An exposed hydrophobic surface poses a problem of fit: a binder has to cover its nonpolar side chains closely without leaving nearby charges and backbone groups buried and unpaired. The site examined here, on a bacterial GxxExxY protein, combined helix and strand residues rich in leucine and valine with several charged neighbours. The binder was a nanobody, numbered sequentially along its chain rather than by an antibody convention. Every structure and every gain, loss or tie described here was estimated by computation, not measured.

Target sequence: MLESVYEEALAWELSEAGLRVERQKAVPILYKENVLATPLKLDLLLNGLVIVECKATSKYNDIFAAQCLTYLRLINLKLGIVVNFGERMVKDGFHRVVNGL

Starting nanobody: QVQLVETGGGLVQAGGSLRLSCATSGFTDNAFREGWYRQAPGKERELVASIIMGEVIYYADSVKGRFTISRDNAKNTISLEMNSLKPDDTAVYYCNIFFPLRKNGNNWGQGTQVTVSS

Co-folded model of the target and the binder:
């Protein structure tokens, strides 16, 4: 609940800054040339190129980066950002995940 | 306190080139997005080019193939190399540094005028 409020606020602010923001974006997964039935659901997709995954926890978990990297590889994108709204400082809540394909 | 100072604007003939520079200071963390905007008379400010988290570069369709954005971390500058300039590129160009969800997170320079004569 709190996570979704912060996610909406982030989406609004990114949109006001001129980025094209798609919320709760379903993206088909292509596996061995087959489209899987269950799509990948992204919290935000920026300009069709950057994944943003939102968390609201007191502790950042390395599994968040690993999950984000899996998403990037599945849909062949370079950059994801894991945003943890539970961090004490806003600047510490933004974690870059790079798919180095 | 974030400070941004643009240089490199001026008058140039159509087909010419300019290089804009933006000196950045007053922050130690990575910006979410660094970019260049422009505003022509009577028009809304529009995004021209940006770098998201140092990795993903975006260009407006109107400038693709003609403009190049770059970041020099050692010199703390964001540059916009503009080639094949057209009269429609005439505008005030603004450097921008963006930190979402932060007080005073959207930071602008004073702007530099670019005028392209036909």
């Amino acid at each position: 609940m709190l996570e979704s409020v912060y996610e909406e606020a982030l989406a609004w602010e990114l949109s006001e800054a001129g980025l094209r923001v798609e919320r709760q974006k379903a993206v088909p997964i292509l596996y061995k040339e087959n489209v899987l039935a269950t799509p990948l659901k992204l919290d935000l997709l920026l300009n069709g190129l950057v994944i943003v995954e939102c968390k609201a926890t007191s502790k950042y978990n390395d599994i968040f980066a690993a999950q984000c990297l899996t998403y990037l590889r599945l849909i062949n994108l370079k950059l994801g950002i894991v945003v943890n709204f539970g961090e004490r400082m806003v600047k510490d809540g933004f974690h870059r995940v790079v798919n180095g394909l | 306190q974030v400070q941004l100072v643009e240089t490199g604007g001026g008058l140039v003939q159509a087909g010419g080139s300019l290089r804009l520079s933006c000196a950045t200071s007053g922050f130690t963390d990575n910006a979410f997005r660094e970019g260049w905007y422009r505003q022509a008379p009577g028009k809304e400010r529009e995004l021209v080019a940006s770098i998201i988290m140092g990795e993903v570069i975006y260009y407006a369709d109107s400038v693709k193939g003609r403009f190049t954005i770059s970041r020099d971390n050692a010199k703390n500058t964001i540059s916009l190399e503009m080639n094949s300039l057209k009269p429609d590129d005439t505008a005030v160009y603004y450097c921008n540094i963006f930190f979402p969800l932060r007080k005073n997170g959207n930071n602008w320079g004073q702007g530099t005028q670019v005028t392209v004569s036909s």

In the starting model, F32 of the binder's CDR1 lay against target L14, L46, I81 and F94. CDR2 met the target's strands, CDR3 ran along the helix bearing L10, E13 and A17, and framework Y37 hydrogen-bonded to the backbone of target A17. Each variant was built on, and compared with, the best design so far, called the incumbent. Mutations always refer to the binder.

Y58->H in CDR2 together with F98->L in CDR3 ranked far better than the start, and the variant became the incumbent. H58 kept the tyrosine's contact with target N47, whereas L98 only grazed target E13, L14 and A17, against which the phenylalanine had packed. Elsewhere, binder L47 gained target G18, and binder I52 gained target L19 and L46. Smaller side chains may have let the surfaces settle together, although neither mutation could be credited alone.

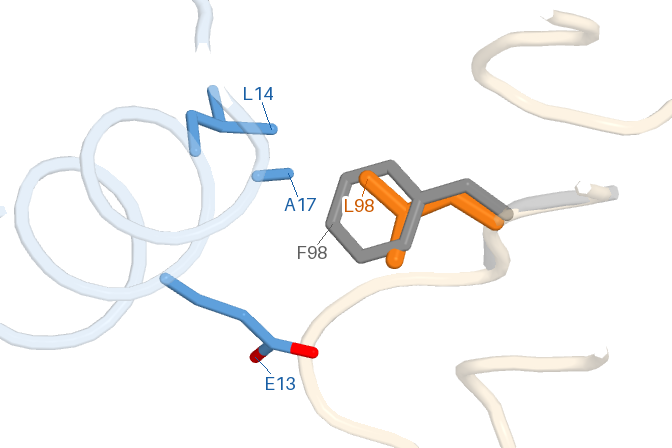
F98->L beside target E13, L14 and A17, with the old side chain gray, the new one orange and target residues blue. Dashes in these pictures mark polar contacts in a single prediction; the text counts only contacts that most of the models share.

F32->Y with L101->K was predicted to impair binding severely, and no reliable pose emerged. F32 had occupied a hydrophobic patch, while L101 in CDR3 had covered target A9, L10 and F85 and made a backbone hydrogen bond to E13. A hydroxyl and a charge would both be costly to bury there, so either could have been responsible.

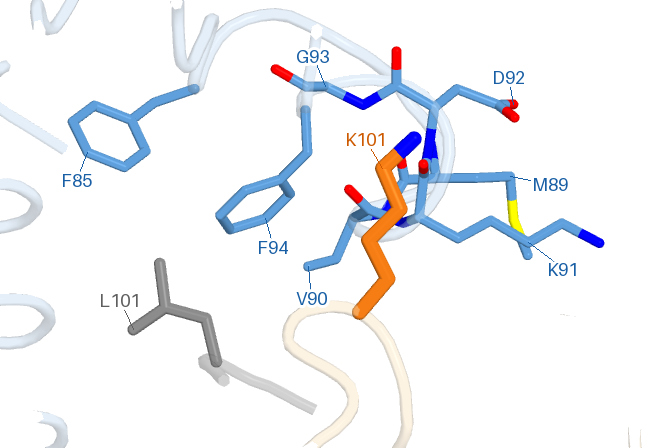
L101->K, with the variant laid onto the earlier pose, near target F85, M89, V90 and F94.

H58->L ranked better and was carried forward. Leucine lay against target N47 as histidine had, and binder I52 lost its contact with target L46, so the contacts did not explain the gain. An aliphatic side chain may simply be cheaper to remove from water than an imidazole.

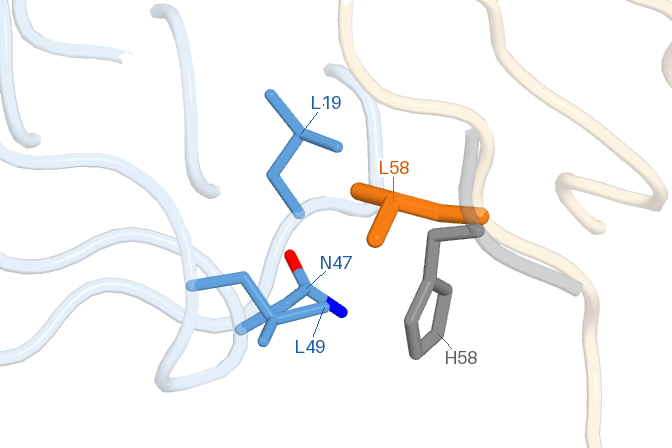
H58->L near target L19, N47 and L49.

The pairing of E55->V in CDR2 with L101->F ranked far worse. E55 had formed salt bridges with target K78 and R96 and a backbone hydrogen bond to K78; valine kept only packing, against L79, I81 and R96. F101 retained the leucine's nonpolar partners but not the bond to target E13. The binder shifted, F32 leaving target L46 and I81 for L10 and E13, and Y37 losing its hydrogen bond. Lost charge pairing and added bulk were both plausible causes.

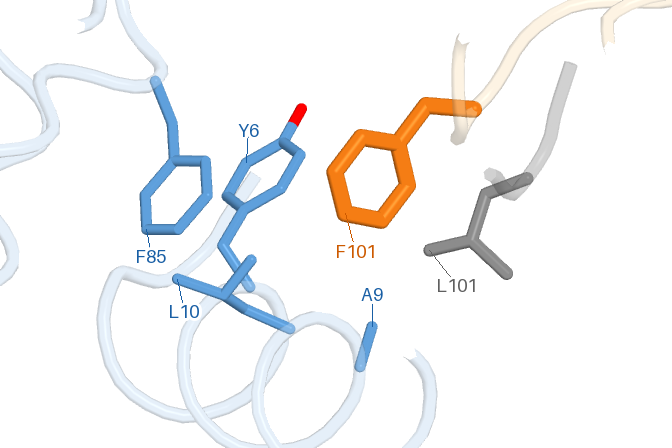
L101->F, with the old binder laid onto the new pose, beside target Y6, A9, L10 and F85.

Combining P100->Y and L101->K in CDR3 also strongly impaired predicted binding. Proline had touched target L10, and tyrosine added E13 and M89, but K101 gave up the leucine's contacts and merely brushed A9. In the altered pose, binder N30 bonded to the backbone of target K91 while F32 lost L46, I81 and F94. The new peripheral contacts apparently could not replace the hydrophobic ones.

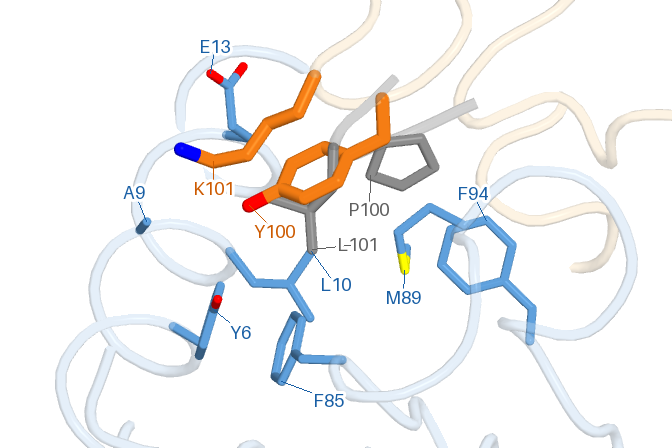
P100->Y and L101->K among target A9, L10, E13, F85 and M89.

E55->Y, made alone, ranked far worse and left no dependable model of the complex. Tyrosine could not reproduce the salt bridges to target K78 and R96, and its ring may have crowded L79 and V98. As with the valine variant, the result suggested that a carboxylate suited this basic pair.

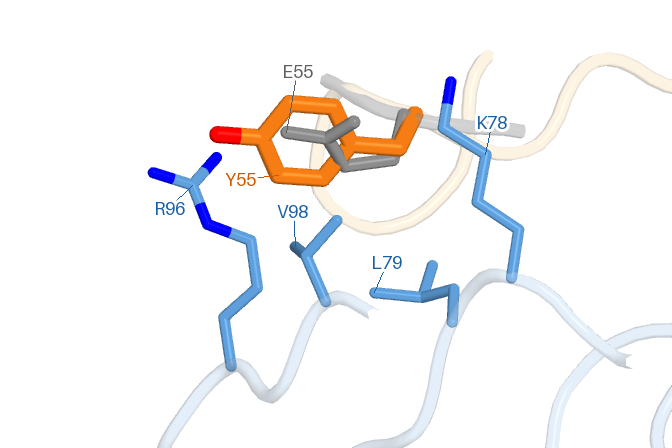
E55->Y, with the variant laid onto the earlier pose, near target K78, L79, R96 and V98.

E34->M in CDR1 left the ranking essentially unchanged and was not kept. Neither side chain made a consistent contact with the target, which probably explained why removing this charge mattered so little.

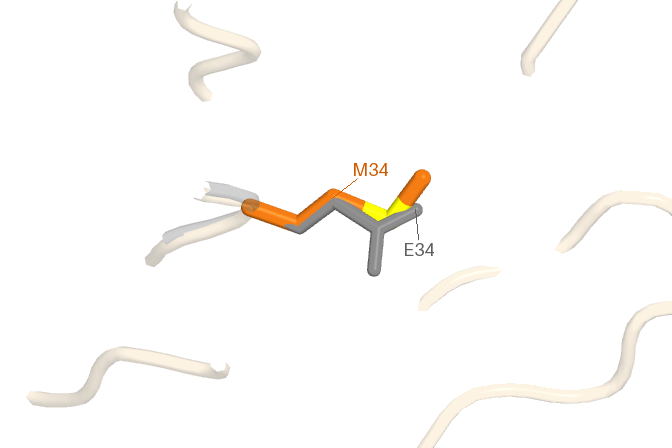
E34->M, with no target residue close enough to be drawn.

With P100->Y and L101->Y together, the design ranked far below the incumbent. Y100 hydrogen-bonded to the backbone of target L10 and reached E13 and F85, but Y101 lost the leucine's site and scarcely met target M1 and Y6. The binder moved, separating F32 from target L46 and I81 and breaking the Y37 bond to A17. Two rings seemed too much for this stretch of CDR3.

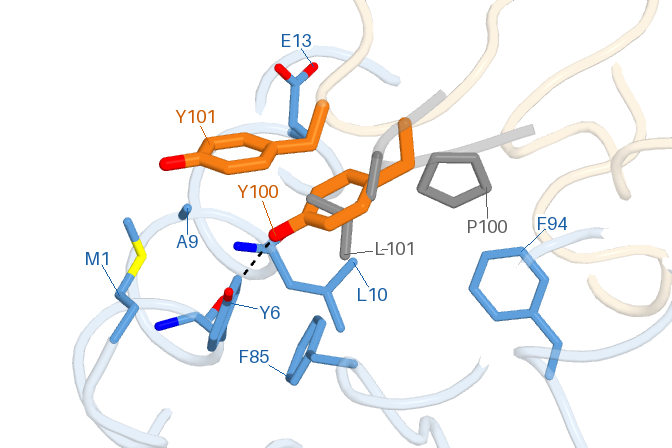
P100->Y and L101->Y among target M1, Y6, L10, E13 and F85.

The single mutation I52->Q in CDR2 was predicted to impair binding greatly. Isoleucine had spanned target L19, V50 and L79, whereas glutamine kept only V50. Binder R33 picked up L19, but binder L47 lost target G18. A polar amide was presumably a poor match for this aliphatic cluster.

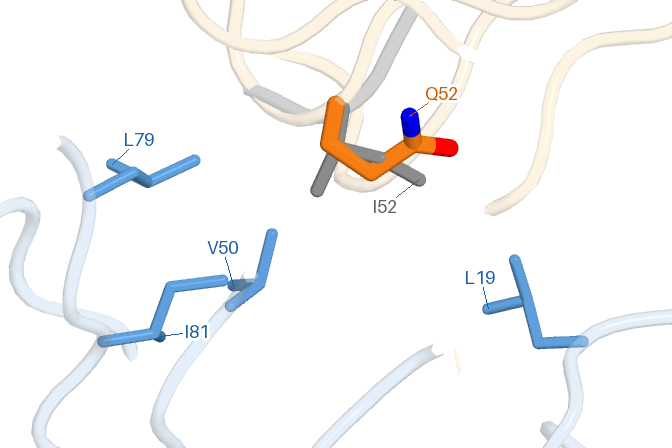
I52->Q amid target L19, V50, L79 and I81.

V56->L in CDR2 with R102->Y in CDR3 ranked worse. Position 56 exchanged target V50 and L79 for L49, and position 102 exchanged target K91 for M89 and V90. Binder N30 took up K91, while E55 lost its salt bridge to target K78. The longer leucine may have disturbed its neighbour, though the two mutations were not separated.

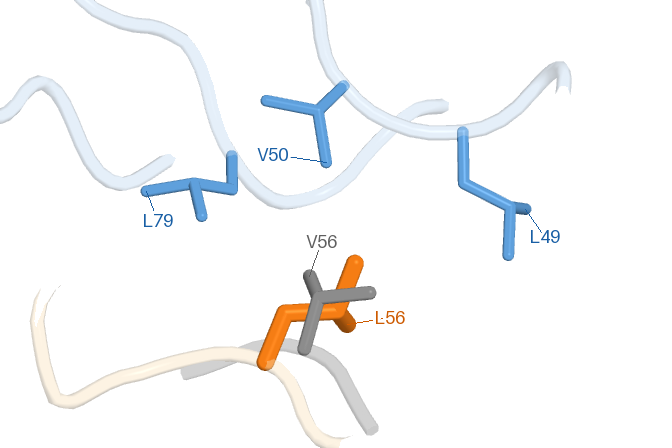
V56->L beside target L49, V50 and L79.

I52->V with L101->F produced a large fall in rank. Valine, one carbon shorter, lost the isoleucine's packing and only skimmed target L14, A17 and L19. F101 met target Y6, A9 and F85 but lost L10 and the bond to E13. F32 again left target L46 and I81, and the Y37 bond broke. Both F101 variants shared this displacement, which cast suspicion on the ring without isolating it.

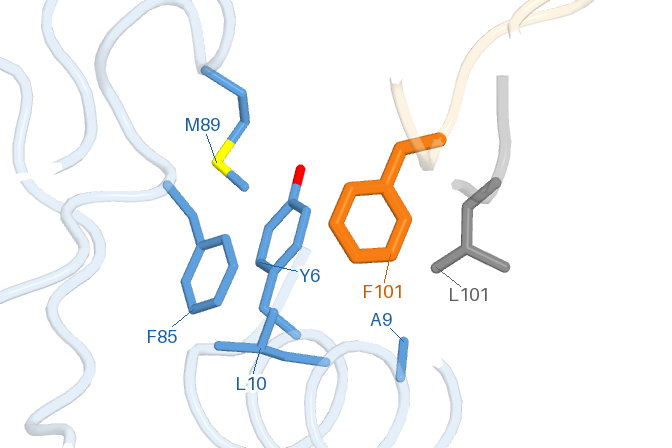
L101->F, with the old binder laid onto the new pose, near target Y6, A9, L10, F85 and M89.

S50->T in CDR2 ranked worse. Both residues made only marginal contact with target L19, although binder E55 no longer packed against target R96. The added methyl may have nudged CDR2, but the local contacts offered no clear explanation.

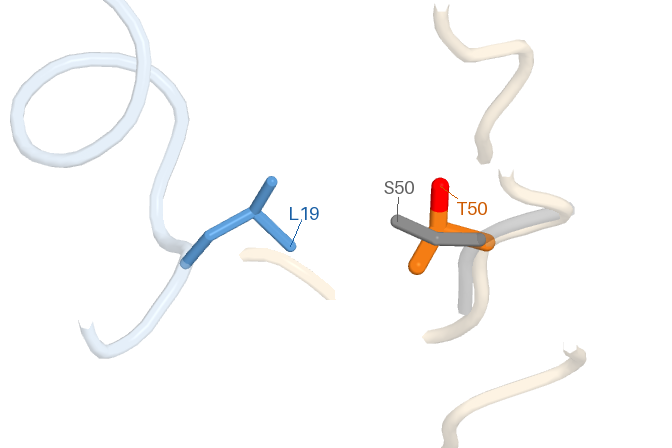
S50->T next to target L19.

For L98->S, the prediction was a marked impairment of binding. Serine lost even the leucine's light touch on target E13, L14 and A17. The pose changed, bringing binder D29 and N30 against target V90 and K91 and pulling F32 off L46, I81 and F94. The leucine may therefore have supported the arrangement of the loops more than its sparse contacts implied.

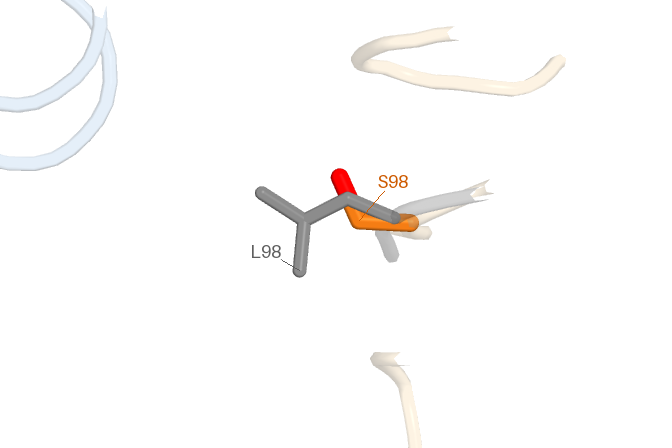
L98->S, with the old binder laid onto the new pose and no target residue close enough to be drawn.

D29->E in CDR1 was neutral in rank, and the incumbent stood. Both acids only just reached target K91, so an extra methylene appeared to offer nothing at this edge.

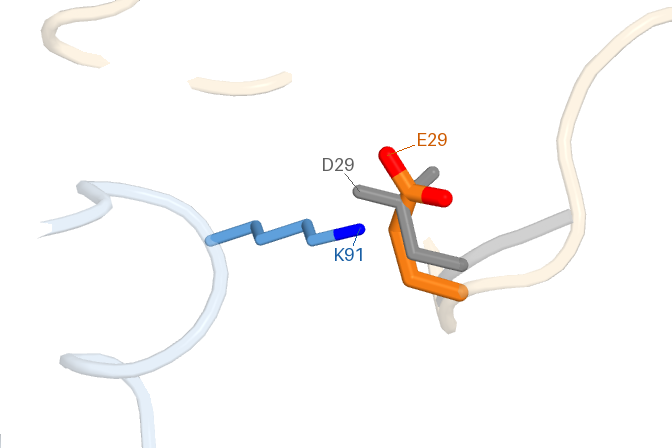
D29->E near target K91.

L98->P ranked far worse, with no trustworthy pose. Proline removed a backbone NH and restricted the chain at the base of CDR3. Like serine, it also lacked the leucine's reach toward the target helix, a possible common cause of the two losses.

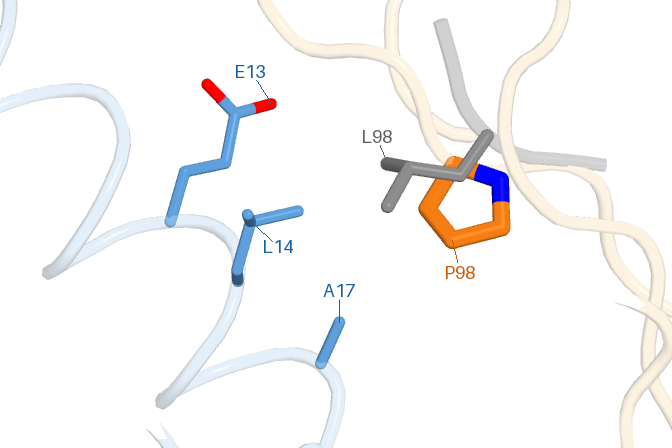
L98->P, with the variant laid onto the earlier pose, near target E13, L14 and A17.

L58->I ranked about level with the incumbent and was not adopted. Isoleucine kept target N47 and added L49, suggesting that either aliphatic isomer could serve.

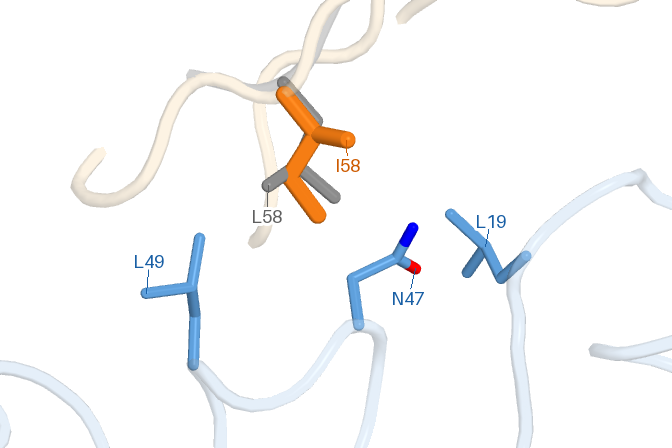
L58->I near target L19, N47 and L49.

F32->V with P100->R was predicted to impair binding heavily, and the complex could not be modelled with confidence. Valine was probably too small to span target L14, L46, I81 and F94, while arginine brought a long, charged chain to where proline had met L10. Their separate effects remained unknown.

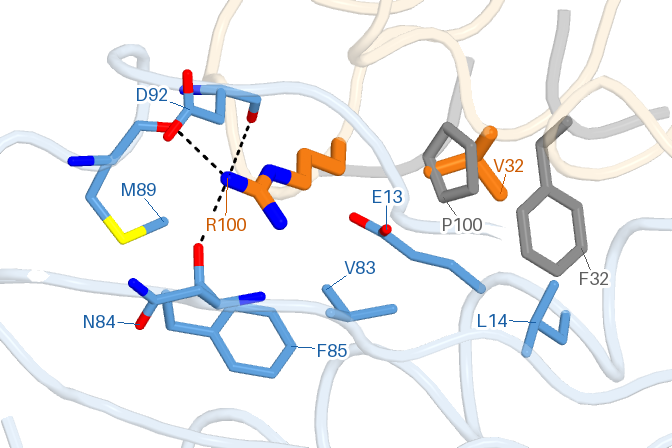
P100->R and F32->V near target E13, L14, V83, F85 and M89.

R33->T in CDR1 with L58->I was predicted to improve binding and became the incumbent. Arginine had only grazed target A17 and L19, threonine grazed L19 alone, and position 58 stayed against target N47. Because L58->I had been neutral by itself, the gain probably came from R33->T, alone or in concert with it. Removing a flexible, charged side chain from a nonpolar edge may have helped.

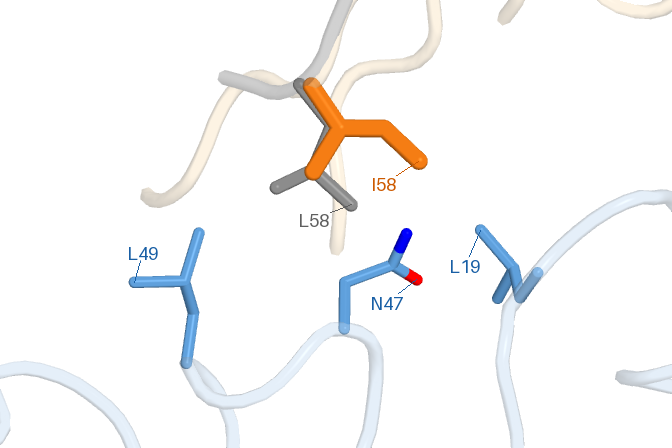
L58->I, in the variant also carrying R33->T, near target L19, N47 and L49.

This design was the best overall. It carried R33->T, Y58->I and F98->L, ranked far better than the start and had a confidently predicted interface.

Final nanobody: QVQLVETGGGLVQAGGSLRLSCATSGFTDNAFTEGWYRQAPGKERELVASIIMGEVIIYADSVKGRFTISRDNAKNTISLEMNSLKPDDTAVYYCNILFPLRKNGNNWGQGTQVTVSS

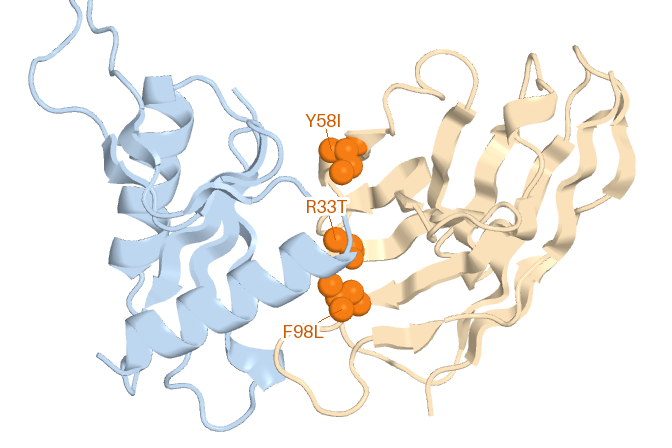
The final complex, with the target pale blue, the binder pale orange and side chains that differ from the start as orange spheres.

The predictions favored a closely fitted hydrophobic centre: binder F32 against target L14, L46, I81 and F94, binder I52 against L19, V50 and L79, and the compact P100 and L101 over the surface around L10 and F85. The evidence for F32, P100 and L101 came only from paired mutations. Around this centre, the favored models kept an acid at binder position 55 between target K78 and R96, hydrogen bonds from Y37 to the backbone of target A17 and from the M53 backbone to target R96, and V56 against target V50 and L79. Modest side chains suited the binder's remaining positions, with leucine at 98, leucine or isoleucine at 58, serine at 50 and probably threonine at 33, while 29 and 34 tolerated the changes tried. The predictions argued against polar groups in the hydrophobic contacts, rings or positive charges at 100 and 101, serine or proline at 98, and extra peripheral contacts gained at the cost of drawing F32 off its patch.